User: The target is the Myb-like domain-containing protein from Asparagus officinalis.

Target sequence: MVGSENRKRSSNQCKKRWESLLSDYKKITIWEASNSASAYGPYSSLKPGRRRKLHLPYSFDQQVFCSLDVVIKAQEARIASSATDID

Starting antibody Fv, numbered sequentially along each chain: VH: QVQLVQSGAEVRKPGASVKVSCKASGDLFRYSLMSWVRQAPGQGLEWMGGIVTIFDITNYAQAFQGRVTITANESTSTAYMELSSLRSEDTAIYYCARISVAVGSLAYWGAGTLVTVSS VL: DIQMTQSPSTLSASIGDRVTITCRASEGISNNLAWYQQKPGKAPKLLIYKASNLLSGAPSRFSGSGSGTDFTLTISSLQPDDFATYYCQQRYSAPWTFGGGTKLEIK

In silico complex, binder last:
């Protein structure tokens, strides 16, 4: 049953990579949503050394970001609408 | 489901300080832009300042610079606003609010904390 | 700091009326403007974001328009639930200032 043990380890490695990717995405999105444009500029304009000092990801694949952004922001907009309907 | 639960009403004398808390639930506090907004009786909304929790970056409105301190404690998912050198004009309801990154605006609000400054 | 001038400060209107509230920024803010509704004793409630986007679940009679410095909130046919105070807020540059508010009262 070689495939069962390998799939379990591979699944755990994929989950850790996904969680790290999602964490990096969230850091970039909150950076962009803050007042960073008035003080430090957008993530894309920061040099890697400055990104590290600010605890931002060194790099992030733009196509992956855009794909995540569509899904995550749609979910967040739905949550925001639900919160404003609470009396 | 994001809820912001604020501490109870406070009464202070002029010259004192007050510290109001805002506990976030249901969502990740770590990746938040939390703001404090006050409203004096019969008056409009006034943005006081905010904090980007993951980066510990604060920004304050000039009117409150030097009197307001905004902090966050990630282990308790709680933001704090402390206002010092209180005057009667500081009597107001103090709201905490959180940005929704998707809409770029303050979508989540606490119920408010009344702070009364009187002799 | 960007000043937000909201007018009128008070508006009396009847159920069924078309209502227009304006907000002017002291400098260009592109579409970085939100509208909030507040009823007495309640926290403000986000209604419109990025000038013209109605929050999902908000009544379709609300609309926002404008870009740059001049912005408008419109209620196409006023309902009893719409009597409240409305605030604009810019999110272009900190500090993220509010307008002075428009109290919408029953005539």
């Amino acid at each position: 049953m070689v495939g069962s043990e390998n799939r379990k380890r591979s699944s755990n490695q994929c989950k850790k990579r996904w969680e790290s990717l999602l964490s990096d995405y969230k850091k970039i999105t909150i950076w962009e949503a803050s007042n960073s444009a008035s003080a430090y500029g957008p993530y894309s304009s920061l040099k890697p050394g400055r990104r590290r000092k600010l605890h931002l990801p060194y790099s992030f694949d733009q196509q992956v970001f855009c794909s995540l952004d569509v899904v995550i922001k749609a979910q967040e907009a739905r949550i925001a609408s639900s919160a404003t309907d609470i009396d | 489901q994001v809820q912001l639960v604020q501490s109870g009403a406070e009464v202070r004398k002029p010259g004192a300080s007050v510290k109001v808390s805002c506990k976030a639930s249901g969502d990740l506090f770590r990746y938040s832009l939390m703001s404090w907004v006050r409203q004096a009786p019969g008056q409009g909304l006034e943005w006081m300042g905010g904090i980007v929790t993951i980066f510990d970056i604060t920004n304050y409105a000039q009117a409150f610079q030097g009197r307001v301190t905004i902090t966050a404690n990630e282990s308790t998912s709680t933001a704090y606003m402390e206002l010092s050198s209180l005057r009667s004009e500081d009597t107001a309801i103090y709201y905490c609010a959180r940005i929704s990154v998707a809409v770029g605006s303050l979508a989540y609000w606490g119920a408010g904390t009344l702070v009364t400054v009187s002799s | 700091d960007i000043q937000m001038t909201q007018s009128p400060s008070t508006l009396s209107a009847s159920i069924g009326d078309r209502v227009t509230i304006t907000c002017r920024a002291s400098e260009g803010i592109s579409n970085n403007l939100a509208w909030y509704q507040q009823k007495p004793g309640k926290a403000p409630k986000l209604l419109i974001y990025k000038a013209s986007n109605l929050l999902s679940g908000a009544p379709s009679r609300f609309s926002g328009s404008g870009s740059g410095t001049d912005f408008t909130l419109t209620i196409s046919s006023l309902q009893p639930d719409d009597f409240a105070t409305y605030y604009c807020q810019q999110r272009y540059s900190a500090p993220w200032t509010f307008g002075g508010g428009t109290k919408l009262e029953i005539k």

Model: Nothing here is measured in a lab; every structure and effect is a computed prediction.

User: Do proline in place of VH Ser32 and serine in place of VH Ala102 improve predicted affinity over the starting sequence?

Model: No, predicted affinity is poorer. Ser32 grazes the target's Ile30, and Ala102 rests against its Lys73, Glu76 and Ala77. The variant has no reliable pose, so the cause is unclear.

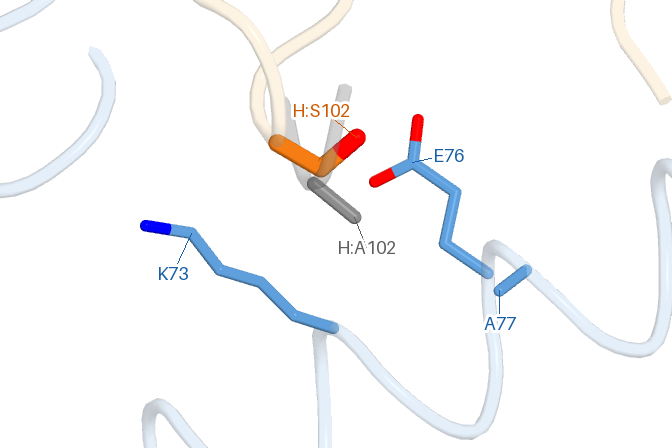
Serine in place of VH Ala102 near the target's Lys73, Glu76 and Ala77, with the old side chain gray, the new one orange and target residues blue. Throughout, dashed lines are the polar contacts of just the one model drawn; the text counts only contacts that most of the models share.

User: Do tyrosine in place of VH Phe55 and proline in place of VL Leu55 reduce predicted affinity?

Model: Yes, predicted affinity falls sharply. Phe55 lies against the target's Lys27, Ile30, Trp31 and Leu56, and VL Leu55 against its Ser81 and Thr84. No dependable pose emerges. A hydroxyl may suit that greasy patch poorly, or proline may distort its loop.

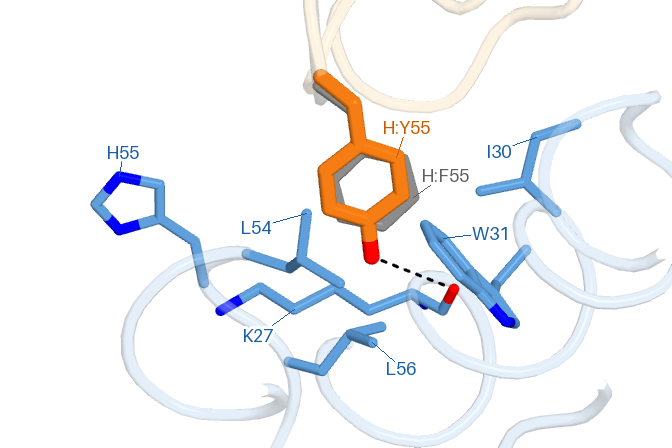
Tyrosine in place of VH Phe55, with the target's Lys27, Ile30, Trp31 and Leu56.

User: Is modelled binding tighter or looser with alanine in place of VH Ser32 and isoleucine in place of VH Ala107?

Model: Looser, in the model. Ala32 only brushes the target's Ile30, as serine does. Ile107 keeps the target's Ala80 and reaches Thr84, but VH Val101 leaves the target's Ala33, so the extra bulk may shift CDR-H3.

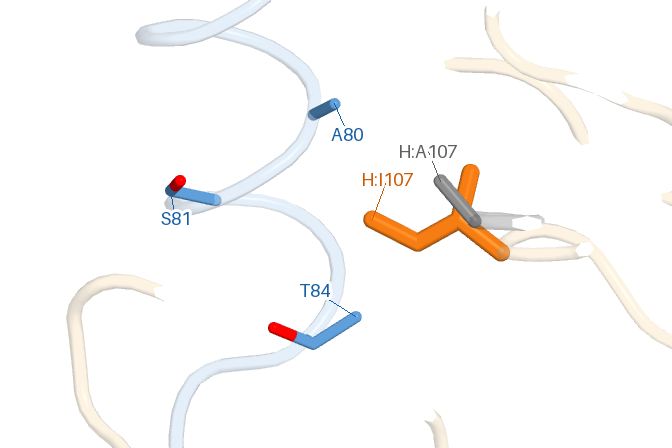
Isoleucine in place of VH Ala107, with the target's Ala80, Ser81 and Thr84.

User: Are valine in place of VH Thr53 and arginine in place of VH Ser100 expected to enhance or reduce affinity?

Model: They are expected to reduce it. Position 53 stays off the target. Arg100 hydrogen-bonds to the backbone of the target's Glu76, which serine only skims, but VH Val101, Ala102 and Tyr108 each lose packing, suggesting crowding. VL Lys50 also comes near the target's like-charged Lys73.

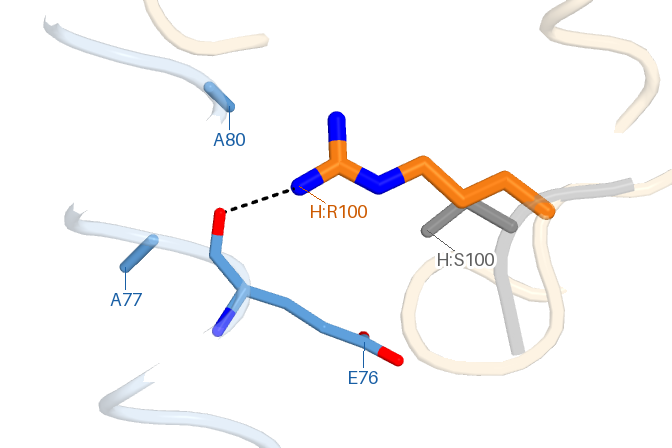
Arginine in place of VH Ser100, with the target's Glu76, Ala77 and Ala80.

User: What affinity change is expected with isoleucine in place of VH Leu28 and asparagine in place of VH Ser32?

Model: An increase is expected, making this the parent sequence. Asn32 packs against the target's Ile30 more fully than serine. Position 28 trades packing on the target's Lys26 for a backbone hydrogen bond, and VH Phe29 moves onto that lysine. VH Tyr31 and Val52 lose contacts, so the binder seems to settle differently, with neither edit clearly responsible.

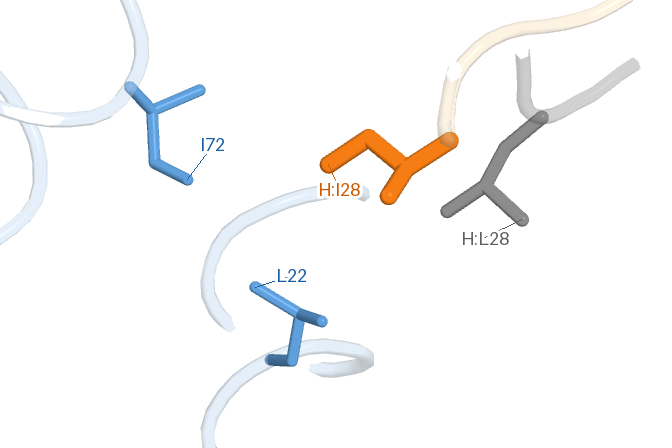
Isoleucine in place of VH Leu28, with the old binder laid onto the new pose near the target's Leu22 and Ile72.

User: Do tyrosines in place of VH Ser100 and VL Ser56 give better predicted affinity than the parent sequence?

Model: No, predicted affinity is far poorer. In the parent sequence, Ser100 hydrogen-bonds to the target's Glu76, and the Ser56 backbone to its Ser81. The variant finds no trustworthy pose; a ring may be too large at position 100.

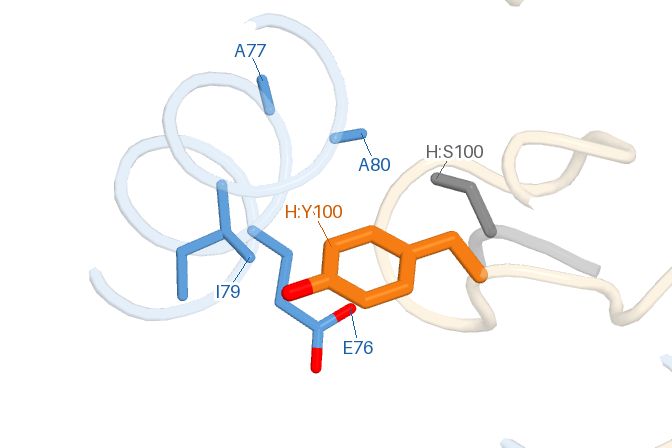
Tyrosine in place of VH Ser100, with the target's Glu76, Ala77, Ile79 and Ala80.

User: Do asparagine in place of VH Arg30 and phenylalanine in place of VH Val103 lower predicted affinity?

Model: No, predicted affinity rises, and both edits carry forward. Position 30 has no lasting contact either way. Phe103 covers the target's Ala77 and Ala80, which valine does not, and such small helix residues plausibly leave room for a ring. CDR-H2 also gains packing, though VL Ser56 loses its hydrogen bond.

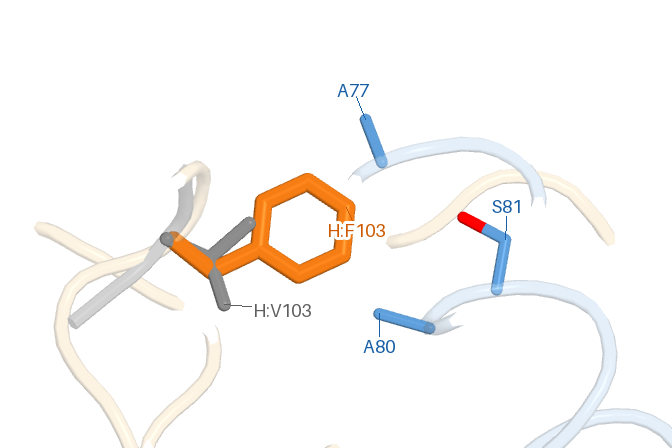
Phenylalanine in place of VH Val103, with the target's Ala77, Ala80 and Ser81.

User: Is predicted binding tighter or looser with isoleucine in place of VH Val52 and leucine in place of VH Ser100?

Model: Much looser, by prediction. Val52 sits against the target's Ser34, and Ser100 offers its Glu76 a hydroxyl that leucine lacks. Without a credible pose the cause is uncertain, but every larger residue at position 100 has so far accompanied a setback.

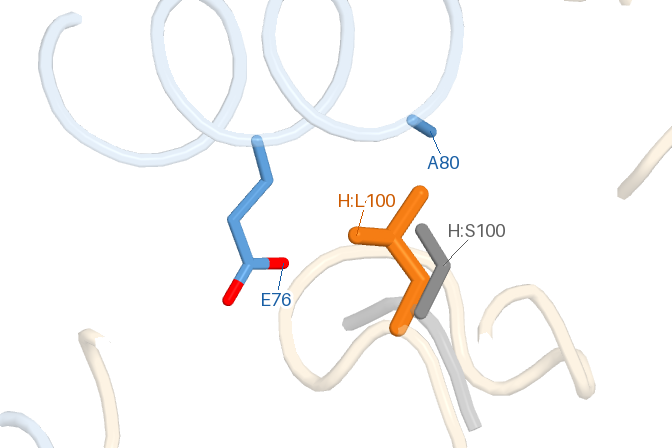
Leucine in place of VH Ser100, with the target's Glu76 and Ala80.

User: Should we expect valine in place of VH Ile54 and serine in place of VL Leu55 to enhance or reduce affinity?

Model: Expect them to reduce it. The shorter Val54 hardly reaches the target's Lys27 and Ile30, where isoleucine packs. Ser55 swaps leucine's packing on the target's Thr84 for a hydrogen bond, which apparently does not repay the lost nonpolar contact.

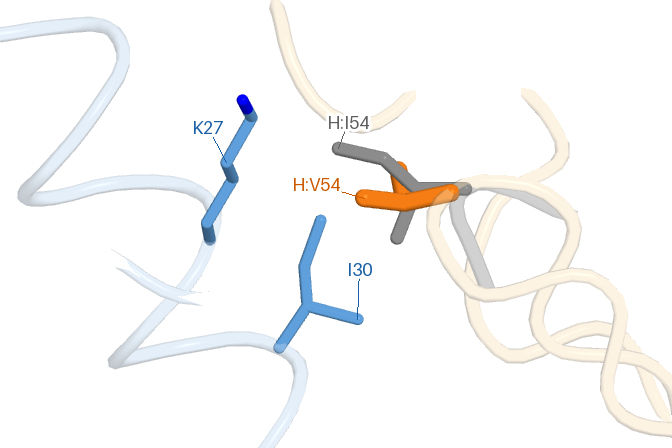
Valine in place of VH Ile54, with the target's Lys27 and Ile30.

User: What is the expected affinity change with serines in place of VH Asn32 and VH Phe103?

Model: A large decrease is expected. Ser32 loses asparagine's packing on the target's Ile30, and Ser103 leaves its Ala77 and Ala80 altogether. VH Ser100 also loses its hydrogen bond to the target's Glu76. Both serines are probably too small.

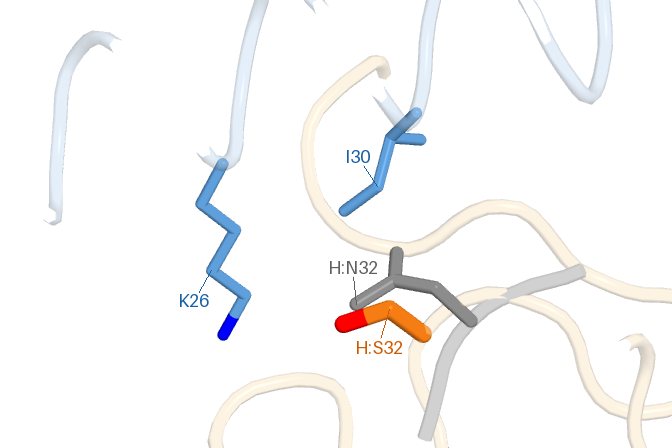
Serine in place of VH Asn32, with the target's Lys26 and Ile30.

User: Do threonine in place of VL Ala94 and phenylalanine in place of VL Trp96 improve predicted affinity?

Model: No, predicted affinity is about equal, and the parent sequence stays. Thr94 gives up alanine's packing and backbone hydrogen bond to the target's Asn35, while Phe96 packs there as tryptophan does. VL Arg91 loses its bond to the target's Ala33 backbone. This region seems tolerant.

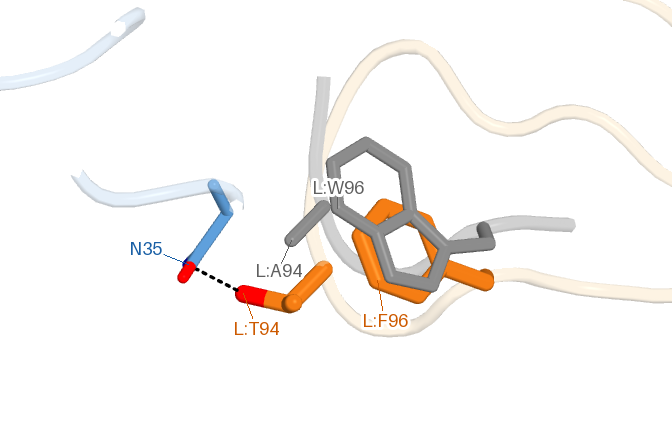
Threonine in place of VL Ala94 and phenylalanine in place of VL Trp96, with the target's Asn35.

User: Do lysine in place of VH Gly104 and aspartate in place of VL Trp96 reduce predicted affinity?

Model: No, they raise predicted affinity and join the parent sequence. Where glycine makes no steady contact, Lys104 packs on the target's Ala33 and hydrogen-bonds to its Glu32 backbone. Asp96 merely grazes the target's Asn35, so tryptophan's packing looks dispensable. Lysine may supply the gain, but it is not tested alone.

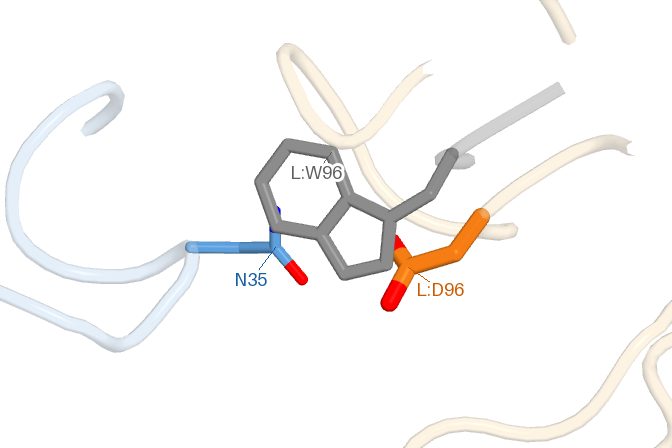
Aspartate in place of VL Trp96, with the target's Asn35.

User: Is modelled binding tighter or looser with glutamine in place of VH Arg98 and proline in place of VL Tyr92?

Model: Tighter in the model, so both are kept. Gln98 forfeits arginine's salt bridge with the target's Glu76. Position 92 exchanges a backbone hydrogen bond to the target's Ser38 for one to Asn35, and packs on Ser38. Proline may steady CDR-L3, though the contacts do not fully explain the gain.

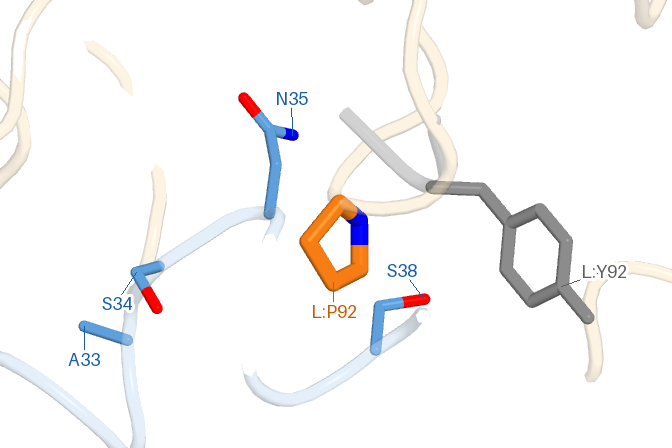
Proline in place of VL Tyr92, with the target's Ala33, Ser34, Asn35 and Ser38.

User: Are tyrosines in place of VH Ile28 and VH Phe29 expected to enhance or reduce affinity?

Model: They are expected to reduce it. Tyr28 reaches the target's Glu76 and Ile79, whereas isoleucine only brushes Lys26. Phe29 nestles among the target's Lys26, Thr29, Ile30 and Ile72, but Tyr29 keeps only Lys26 and Ile72, perhaps because its hydroxyl fits poorly. CDR-H3 contacts shift too.

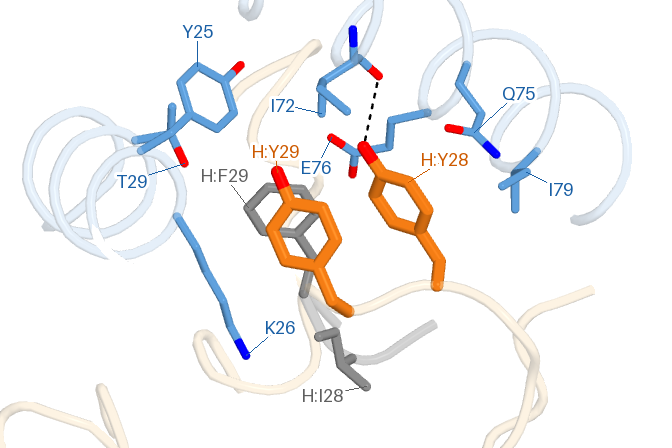
Tyrosines in place of VH Ile28 and Phe29, with the target's Lys26, Thr29, Ile72, Glu76 and Ile79.

User: What affinity change is expected with isoleucine in place of VH Phe29 and asparagine in place of VL Arg91?

Model: A decrease is expected. Of phenylalanine's partners on the target, Ile29 retains only Lys26. Asn91 loses arginine's hydrogen bond to the target's Ala33 backbone. Both replacements probably lack the reach.

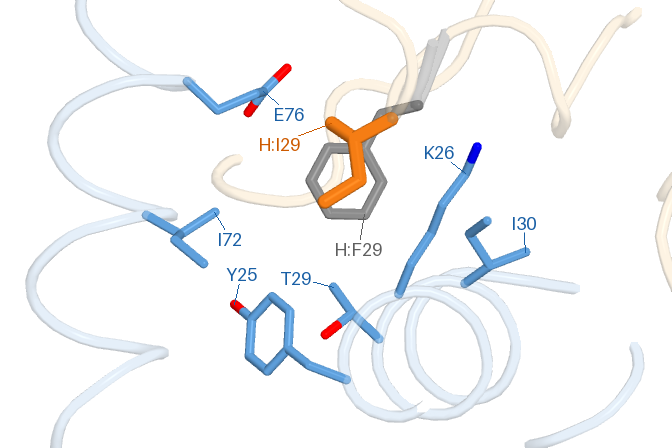
Isoleucine in place of VH Phe29, with the target's Lys26, Thr29, Ile30 and Ile72.

User: Do valine in place of VH Phe29 and aspartate in place of VL Ser56 improve predicted affinity?

Model: No, predicted affinity is poorer. Val29 holds none of the ring's contacts, and VH Tyr108 loses its bond to the target's Ala80 backbone. Asp56 skims the target's Ser81, as serine does, and also Asp85. The vacated phenylalanine site is the likelier cause.

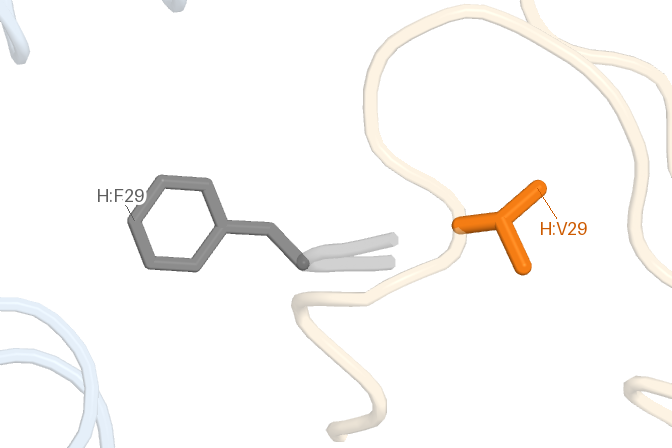
Valine in place of VH Phe29, with the old binder laid onto the new pose and no target residue close enough to draw.

User: Which design comes out best, and what does this target want?

Model: The current parent sequence, predicted to bind far better than the start. It carries VH Ile28, Asn30, Asn32, Gln98, Phe103 and Lys104, with VL Pro92 and Asp96.

Final design: VH: QVQLVQSGAEVRKPGASVKVSCKASGDIFNYNLMSWVRQAPGQGLEWMGGIVTIFDITNYAQAFQGRVTITANESTSTAYMELSSLRSEDTAIYYCAQISVAFKSLAYWGAGTLVTVSS VL: DIQMTQSPSTLSASIGDRVTITCRASEGISNNLAWYQQKPGKAPKLLIYKASNLLSGAPSRFSGSGSGTDFTLTISSLQPDDFATYYCQQRPSAPDTFGGGTKLEIK

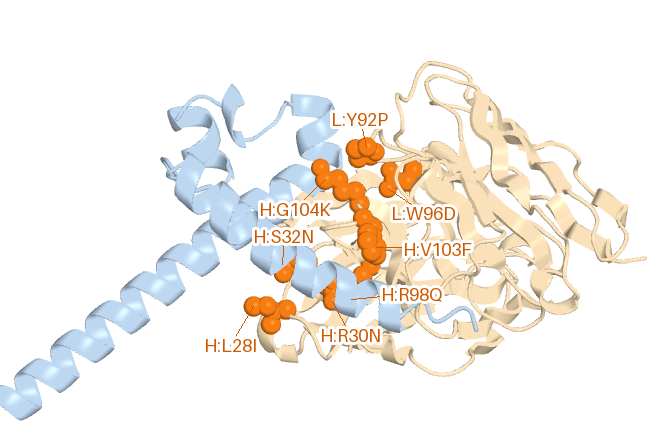
The final complex, with the target pale blue, the binder pale orange and side chains that differ from the start as orange spheres.

The predictions favor nonpolar cover around the target's Lys26 to Trp31, from phenylalanines at VH 29 and 55 and isoleucine at VH 54, with VH Asn32 against Ile30. Along the target's Lys73 to Thr84, they favor a small hydrogen-bonding serine at VH 100, compact VH Val101, Ala102 and Ala107, rings at VH 103 and 108, and VL Leu55. Around the target's Ala33 to Ser38, they favor VH Lys104 and VL Pro92, while VL 96 accepts aromatic or acidic side chains.

They disfavor bulk at VH 100 or 107, shorter side chains at VH 29, 32, 54 or 103, tyrosine at VH 29 or 55, and replacing VL Leu55. Every step pairs two edits, so each single-position preference remains an inference.